# Side-chain substitutions in a minibinder against a DUF5082 protein

The target is a DUF5082 domain-containing protein from Coprococcus sp. AM97-06, possibly just one domain of it.

Target sequence: MANKNQAAISSAEYEITQANYRISECQNEIQGLEKKIERLEDAKQKLQTYKLNIETEKFDITQKLSCSSWKGSNKEEYEGIAEEQLKPCYQTYYDETDRAVDAIMDE

Starting binder, 94 residues: DDDDDDDDELEELAKKNIPNIDEMADYRIKLIKLLEKSGDVDLILDIINLFYRFIVNFLKQLKDFKAPPSDKMKKFIKELEELREKYEKIAKKQ

The site is largely helical, running from target K36 to E107 and including loop residues S68 and W70. The binder meets it with helices 1 and 2. All structures and binding effects here are predictions from modelled interfaces, not measurements. Each variant is compared with the working design, the best found so far.

## D3->S, N57->Q and Q61->L

How does the binder fare with these three substitutions? The predicted loss is large. In helix 1, serine gives up the salt bridge to target R39. In helix 2, Q57 keeps only packing against target N53, and leucine cannot reproduce Q61's hydrogen bond to target Y93. Any of these could contribute.

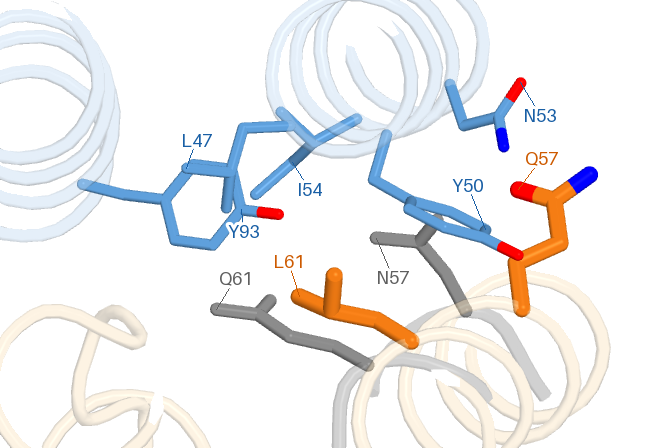
N57->Q and Q61->L near target Y50, N53 and Y93, with old side chains gray, new ones orange and target residues blue. Only one of the repeated predictions is pictured each time, with dashes for its possible hydrogen bonds; only those that persist from model to model count as bonds in the text.

## I21->L, L31->F and F65->N

What follows from changing three hydrophobic residues? The modelled interaction gets much weaker. L21 still lies against target Y93, but F31 shifts from target I81 and A82 toward L65 and W70. The small, polar N65 leaves target A43 and L47 and only grazes Y50.

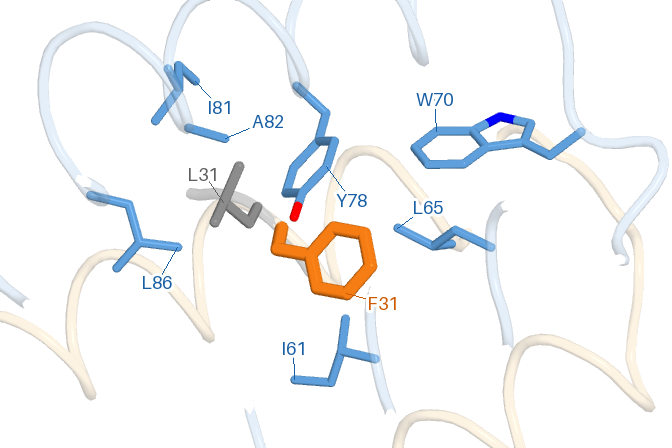
L31->F among target L65, W70, Y78 and I81.

## Q61->A

What does trimming this glutamine do? It is predicted to be deleterious. Alanine still touches target Y50 but has no amide to hydrogen-bond with target Y93, suggesting that glutamine's reach and polar tip are useful.

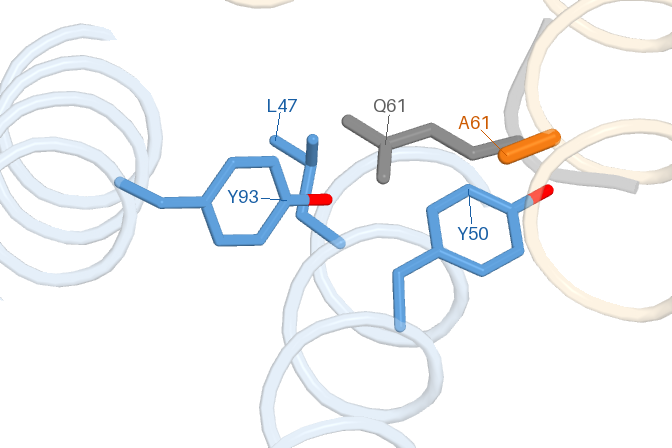
Q61->A beside target L47, Y50 and Y93.

## L31->Y

How does tyrosine compare with leucine here in helix 1? It ranks far lower. Leucine fits against target Y78, I81 and A82, whereas tyrosine keeps Y78 and trades the others for L65. A rigid ring probably suits this space poorly, which may also apply to the earlier phenylalanine.

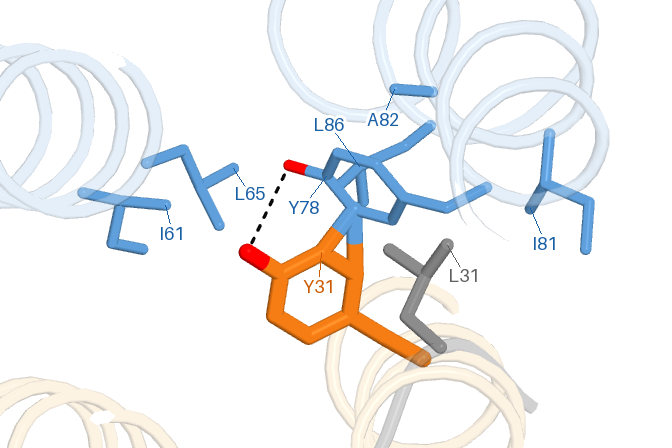
L31->Y among target L65, Y78, I81 and A82.

## D3->F, L34->M and F65->Q

Where does this combination rank? It falls below the working design. F3 exchanges the salt bridge with target R39 for packing on K36, while M34 preserves contact with target E77 and Y78. Q65 loses the ring's hydrophobic contacts with target A43 and L47, one possible cost.

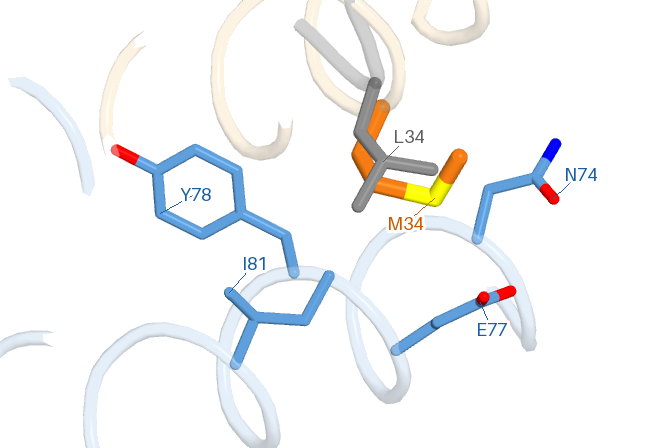
L34->M beside target E77 and Y78.

## D46->P, F51->M and Q61->I

What is the effect of these helix 2 substitutions? They are predicted to be damaging. Proline removes the salt bridge to target K64 and can strain a helix. M51 retains contact with target I61. Isoleucine at binder position 61, like leucine and alanine, cannot hydrogen-bond to target Y93.

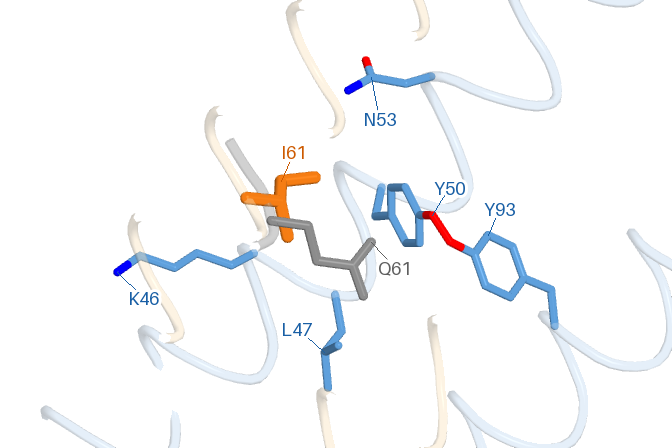
Q61->I near target L47, Y50 and Y93.

## D3->S, L35->F and L43->M

How does this set compare? It ranks much lower, and the binder cannot be placed reliably, so no new contacts explain the result. Originally, D3 pairs with target R39, L35 meets target W70, and L43 nestles among target K64, L65, S68 and W70. Disturbed packing around the tryptophan is only a possibility.

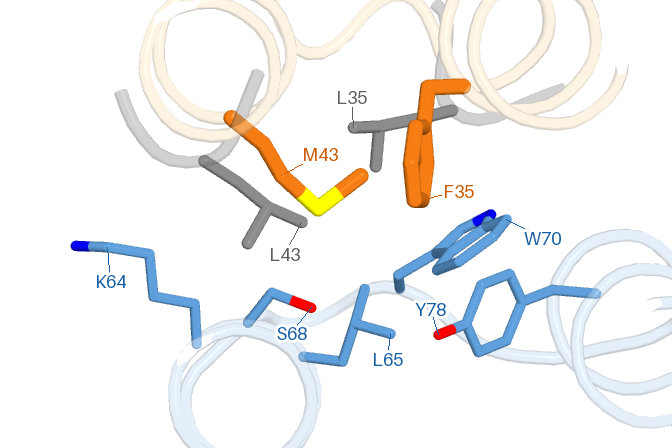
L43->M and L35->F near target L65, S68 and W70.

## N57->K, F58->I and F65->M

What happens when helix 2 takes these side chains? The modelled interaction weakens. K57 touches target N53 but loses asparagine's hydrogen bonds to it and to the Y50 backbone. I58 no longer reaches target I54 or Y93, and M65 merely brushes target Y50. Both lost rings may matter.

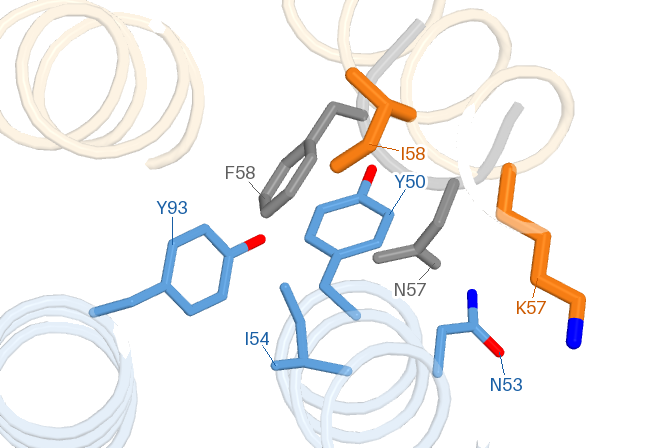
N57->K and F58->I near target Y50, N53, I54 and Y93.

## K37->Y, L43->Y and I47->A

What do two tyrosines and an alanine bring? The result is a predicted loss. Y37 touches target N74, as lysine does. Y43 keeps target S68 and W70 but loses K64 and L65, and A47 falls short of target I61, plausibly loosening the start of helix 2.

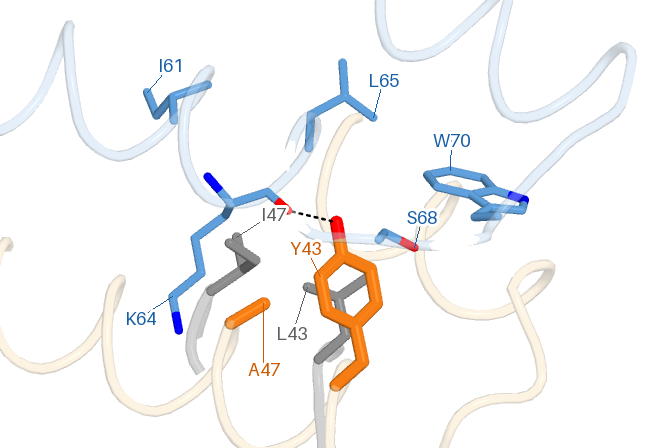
L43->Y and I47->A near target I61, L65 and W70.

## D7->Q

What comes of neutralizing this aspartate? It is predicted to be tolerated. The salt bridge to target R39 disappears and glutamine finds no lasting partner. Binder D3 and D6 also pair with that arginine, perhaps making D7 redundant.

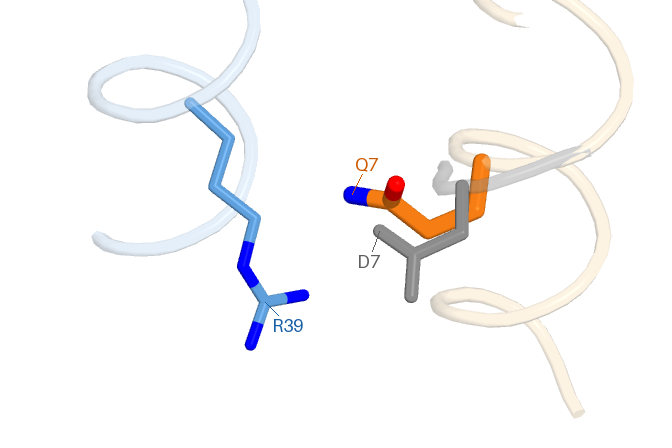
D7->Q beside target R39.

## E9->K

How does a charge reversal early in helix 1 fare? It is predicted to be neutral. Glutamate sits near the like-charged target E107, but lysine scarcely reaches that residue and forms no salt bridge. The original repulsion probably costs little.

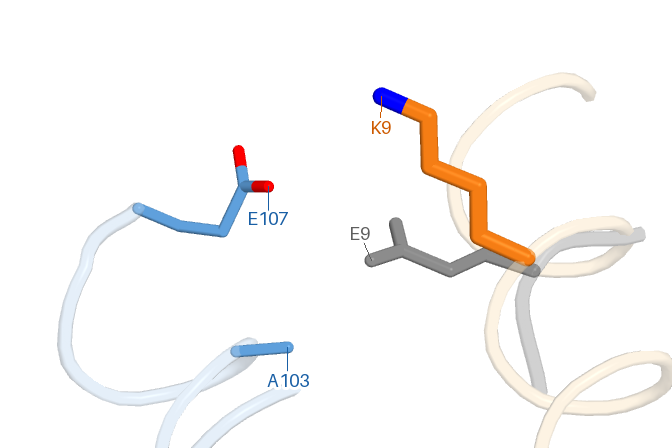
E9->K near target A103 and E107.

## N17->L

What does replacing this amide with leucine do? It brings a predicted gain and joins the working design. Asparagine packs against target Y93 and E96 and hydrogen-bonds to T97, while leucine keeps only Y93. Nearby, binder L13 gains target L47 and E96, although binder F65 loses target A43 and Y50. A nonpolar neighbor for the Y93 ring may outweigh the hydrogen bond.

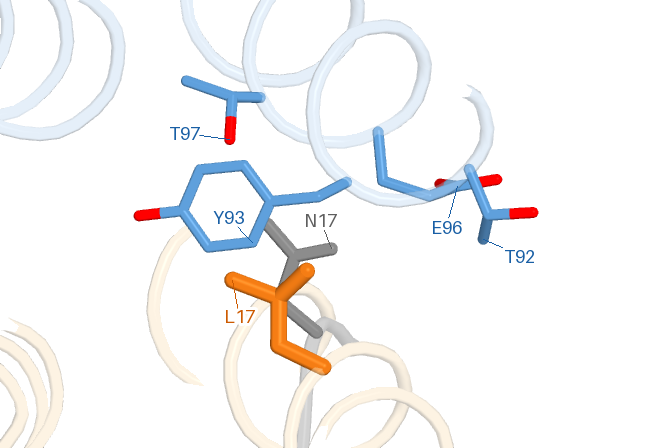
N17->L beside target Y93, E96 and T97.

## Y27->E, K37->R and D46->E

How do these charged replacements rank? They rank lower than the working design, which now carries L17. R37 adds a hydrogen bond to target N74, and E46 preserves the salt bridge to target K64. E27 loses target C89 and puts a charge beside L86, making it the likeliest, though unproven, cause.

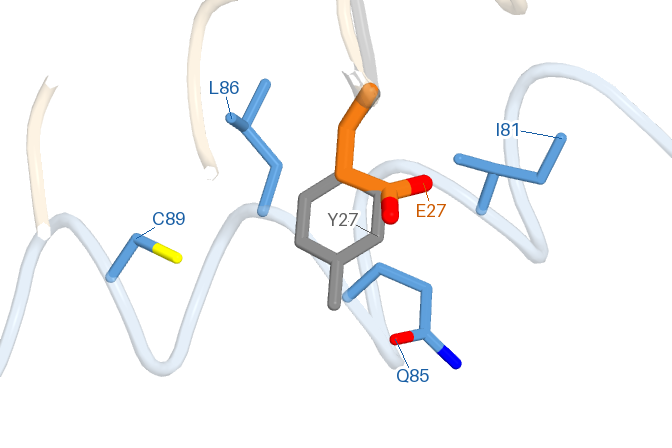
Y27->E beside target Q85, L86 and C89.

## K16->R

What changes when one basic residue replaces another? The ranking is essentially unchanged. In the working design, K16 forms a salt bridge with target E96 while lying near the like-charged R99. Arginine reproduces both relationships.

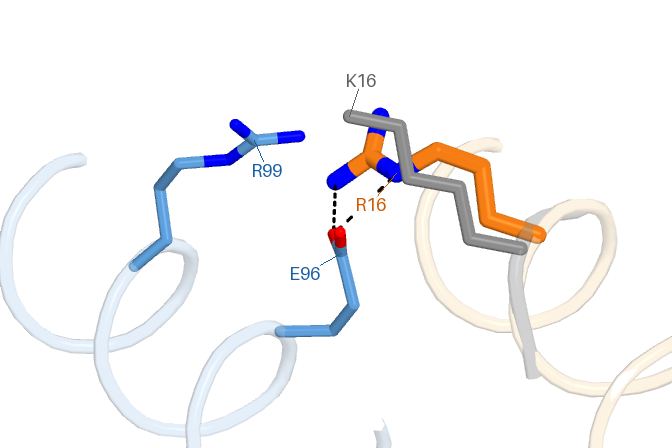
K16->R near target E96 and R99.

## K16->G

And what about glycine at that position? It is predicted to be deleterious. Both packing and charge pairing with target E96 vanish. Glycine also favors helices less than lysine or arginine, so the cost could come from lost contact, a looser helix, or both.

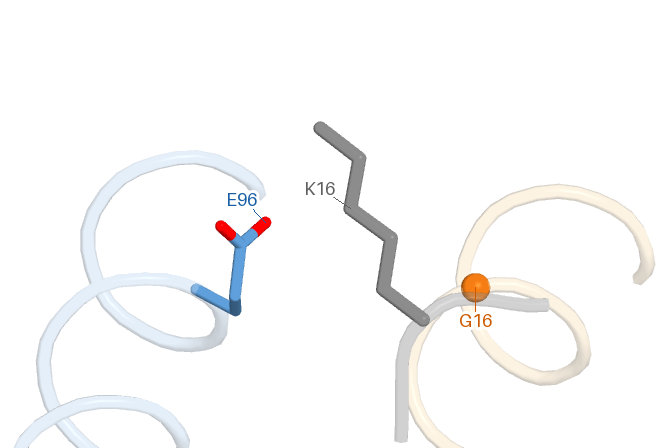
K16->G near target E96.

## L17->I, N20->F and L34->I

How does helix 1 respond to this trio? The modelled interaction becomes far weaker. I17 still meets target Y93, and I34 adds target W70 to E77 and Y78. F20 loses asparagine's hydrogen bond to the target C89 backbone and moves toward E96, whose salt bridge with binder K16 disappears. The ring may intrude, though the variant does not isolate it.

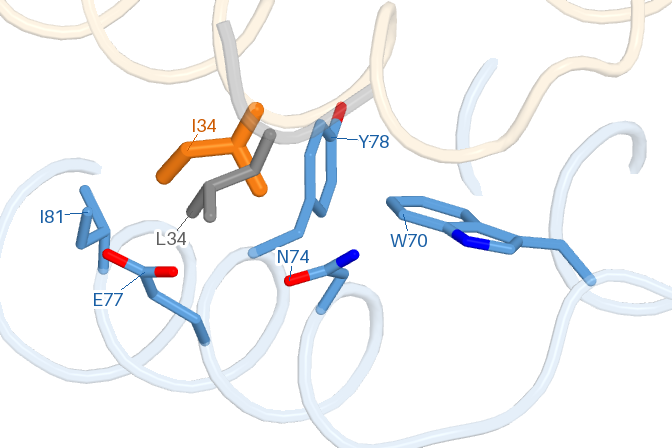
L34->I among target W70, E77 and Y78.

## K16->L, L34->Q and F58->L

What is the outcome of these exchanges? They are predicted to be strongly damaging. L16 cannot pair with target E96, and L58 drops away from target Y93. Q34 keeps target E77 and Y78 but offers them a more polar surface. The blame cannot be apportioned.

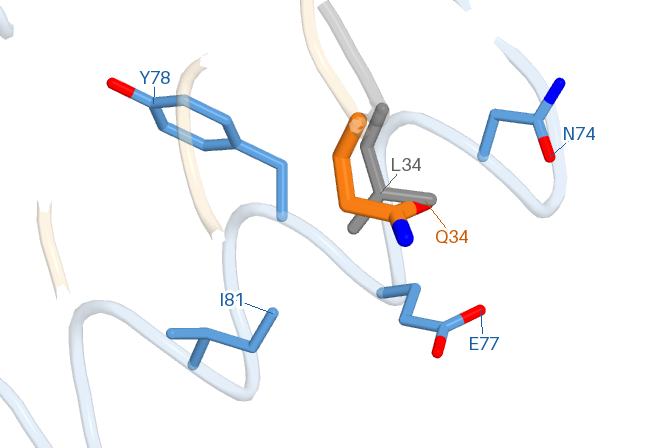
L34->Q beside target E77 and Y78.

## L50->N, F54->T and N57->Q

What does a more polar helix 2 do? It is predicted to be advantageous, and all three substitutions enter the working design. Where leucine only packs against target D60 and I61, N50 hydrogen-bonds to target D60 and to E57's side chain and backbone, still touching I61. T54 largely withdraws from target I54 and Y90. Q57 trades a hydrogen bond with target E57 for one with N53 and packs against I54.

Polar partners plausibly suit this acidic patch, but no substitution earns individual credit. N57->Q also appears in the much weaker first variant.

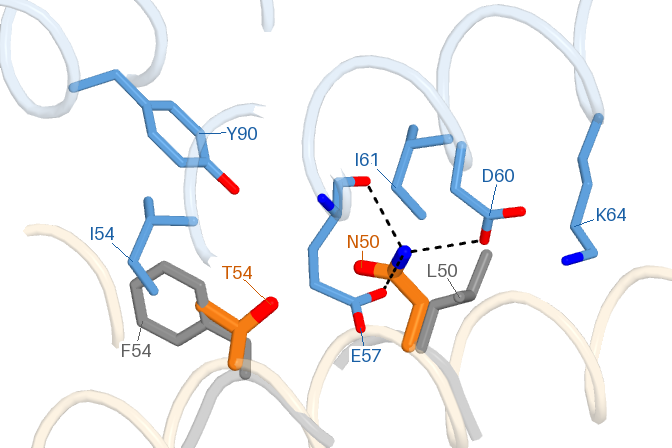
L50->N and F54->T near target I54, E57, D60 and I61.

## Y27->L, I47->Y and F58->L

What follows from removing two rings and adding another? The predicted loss is large. L27 gives up target I81 and C89, and L58 loses target I54. Y47 gains backbone hydrogen bonds around target I61 to L65, yet binder N50 and F51 lose their packing on I61. The bulky tyrosine may displace its neighbors.

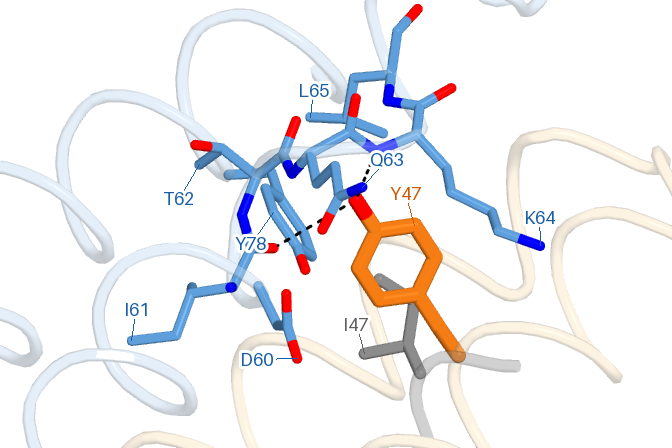
I47->Y beside target I61, K64 and L65.

## What the predictions favor

The best design carries N17->L, L50->N, F54->T and N57->Q. It ranks higher than the start and has a confidently predicted interface.

Final sequence: DDDDDDDDELEELAKKLIPNIDEMADYRIKLIKLLEKSGDVDLILDIINNFYRTIVQFLKQLKDFKAPPSDKMKKFIKELEELREKYEKIAKKQ

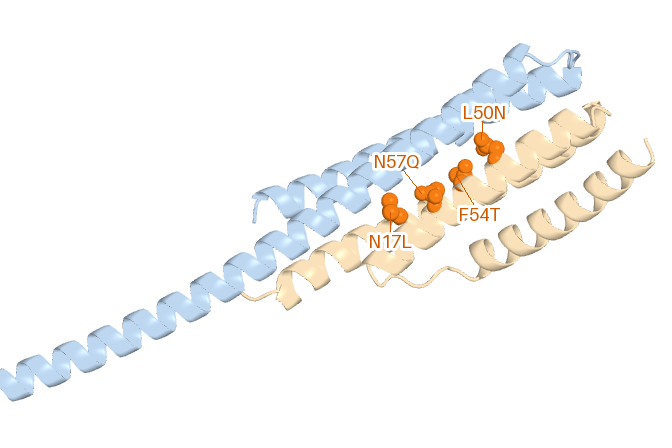
The final complex, with the target pale blue, the binder pale orange and side chains that differ from the start as orange spheres.

On helix 1, the predictions favor leucine at 17 against target Y93, leucine at 31 against target Y78 and I81, and lysine or arginine at 16 near target E96. Avoid tyrosine at 31 and glycine at 16. Positions 7 and 9 tolerate the charge changes tried.

On helix 2, they favor glutamine at 61, hydrogen-bonding to target Y93, over a residue with no polar tip. N50, T54 and Q57 are favored as a set along target N53 to I61.

Grouped substitutions give weaker support for keeping binder N20 by target C89, aromatic Y27, F58 and F65 against their hydrophobic partners, and aliphatic L43 and I47 by target W70 and I61. Overall, the modelled interface prefers well-fitted nonpolar side chains on hydrophobic patches and polar partners beside acidic ones, with little reward for bulk alone.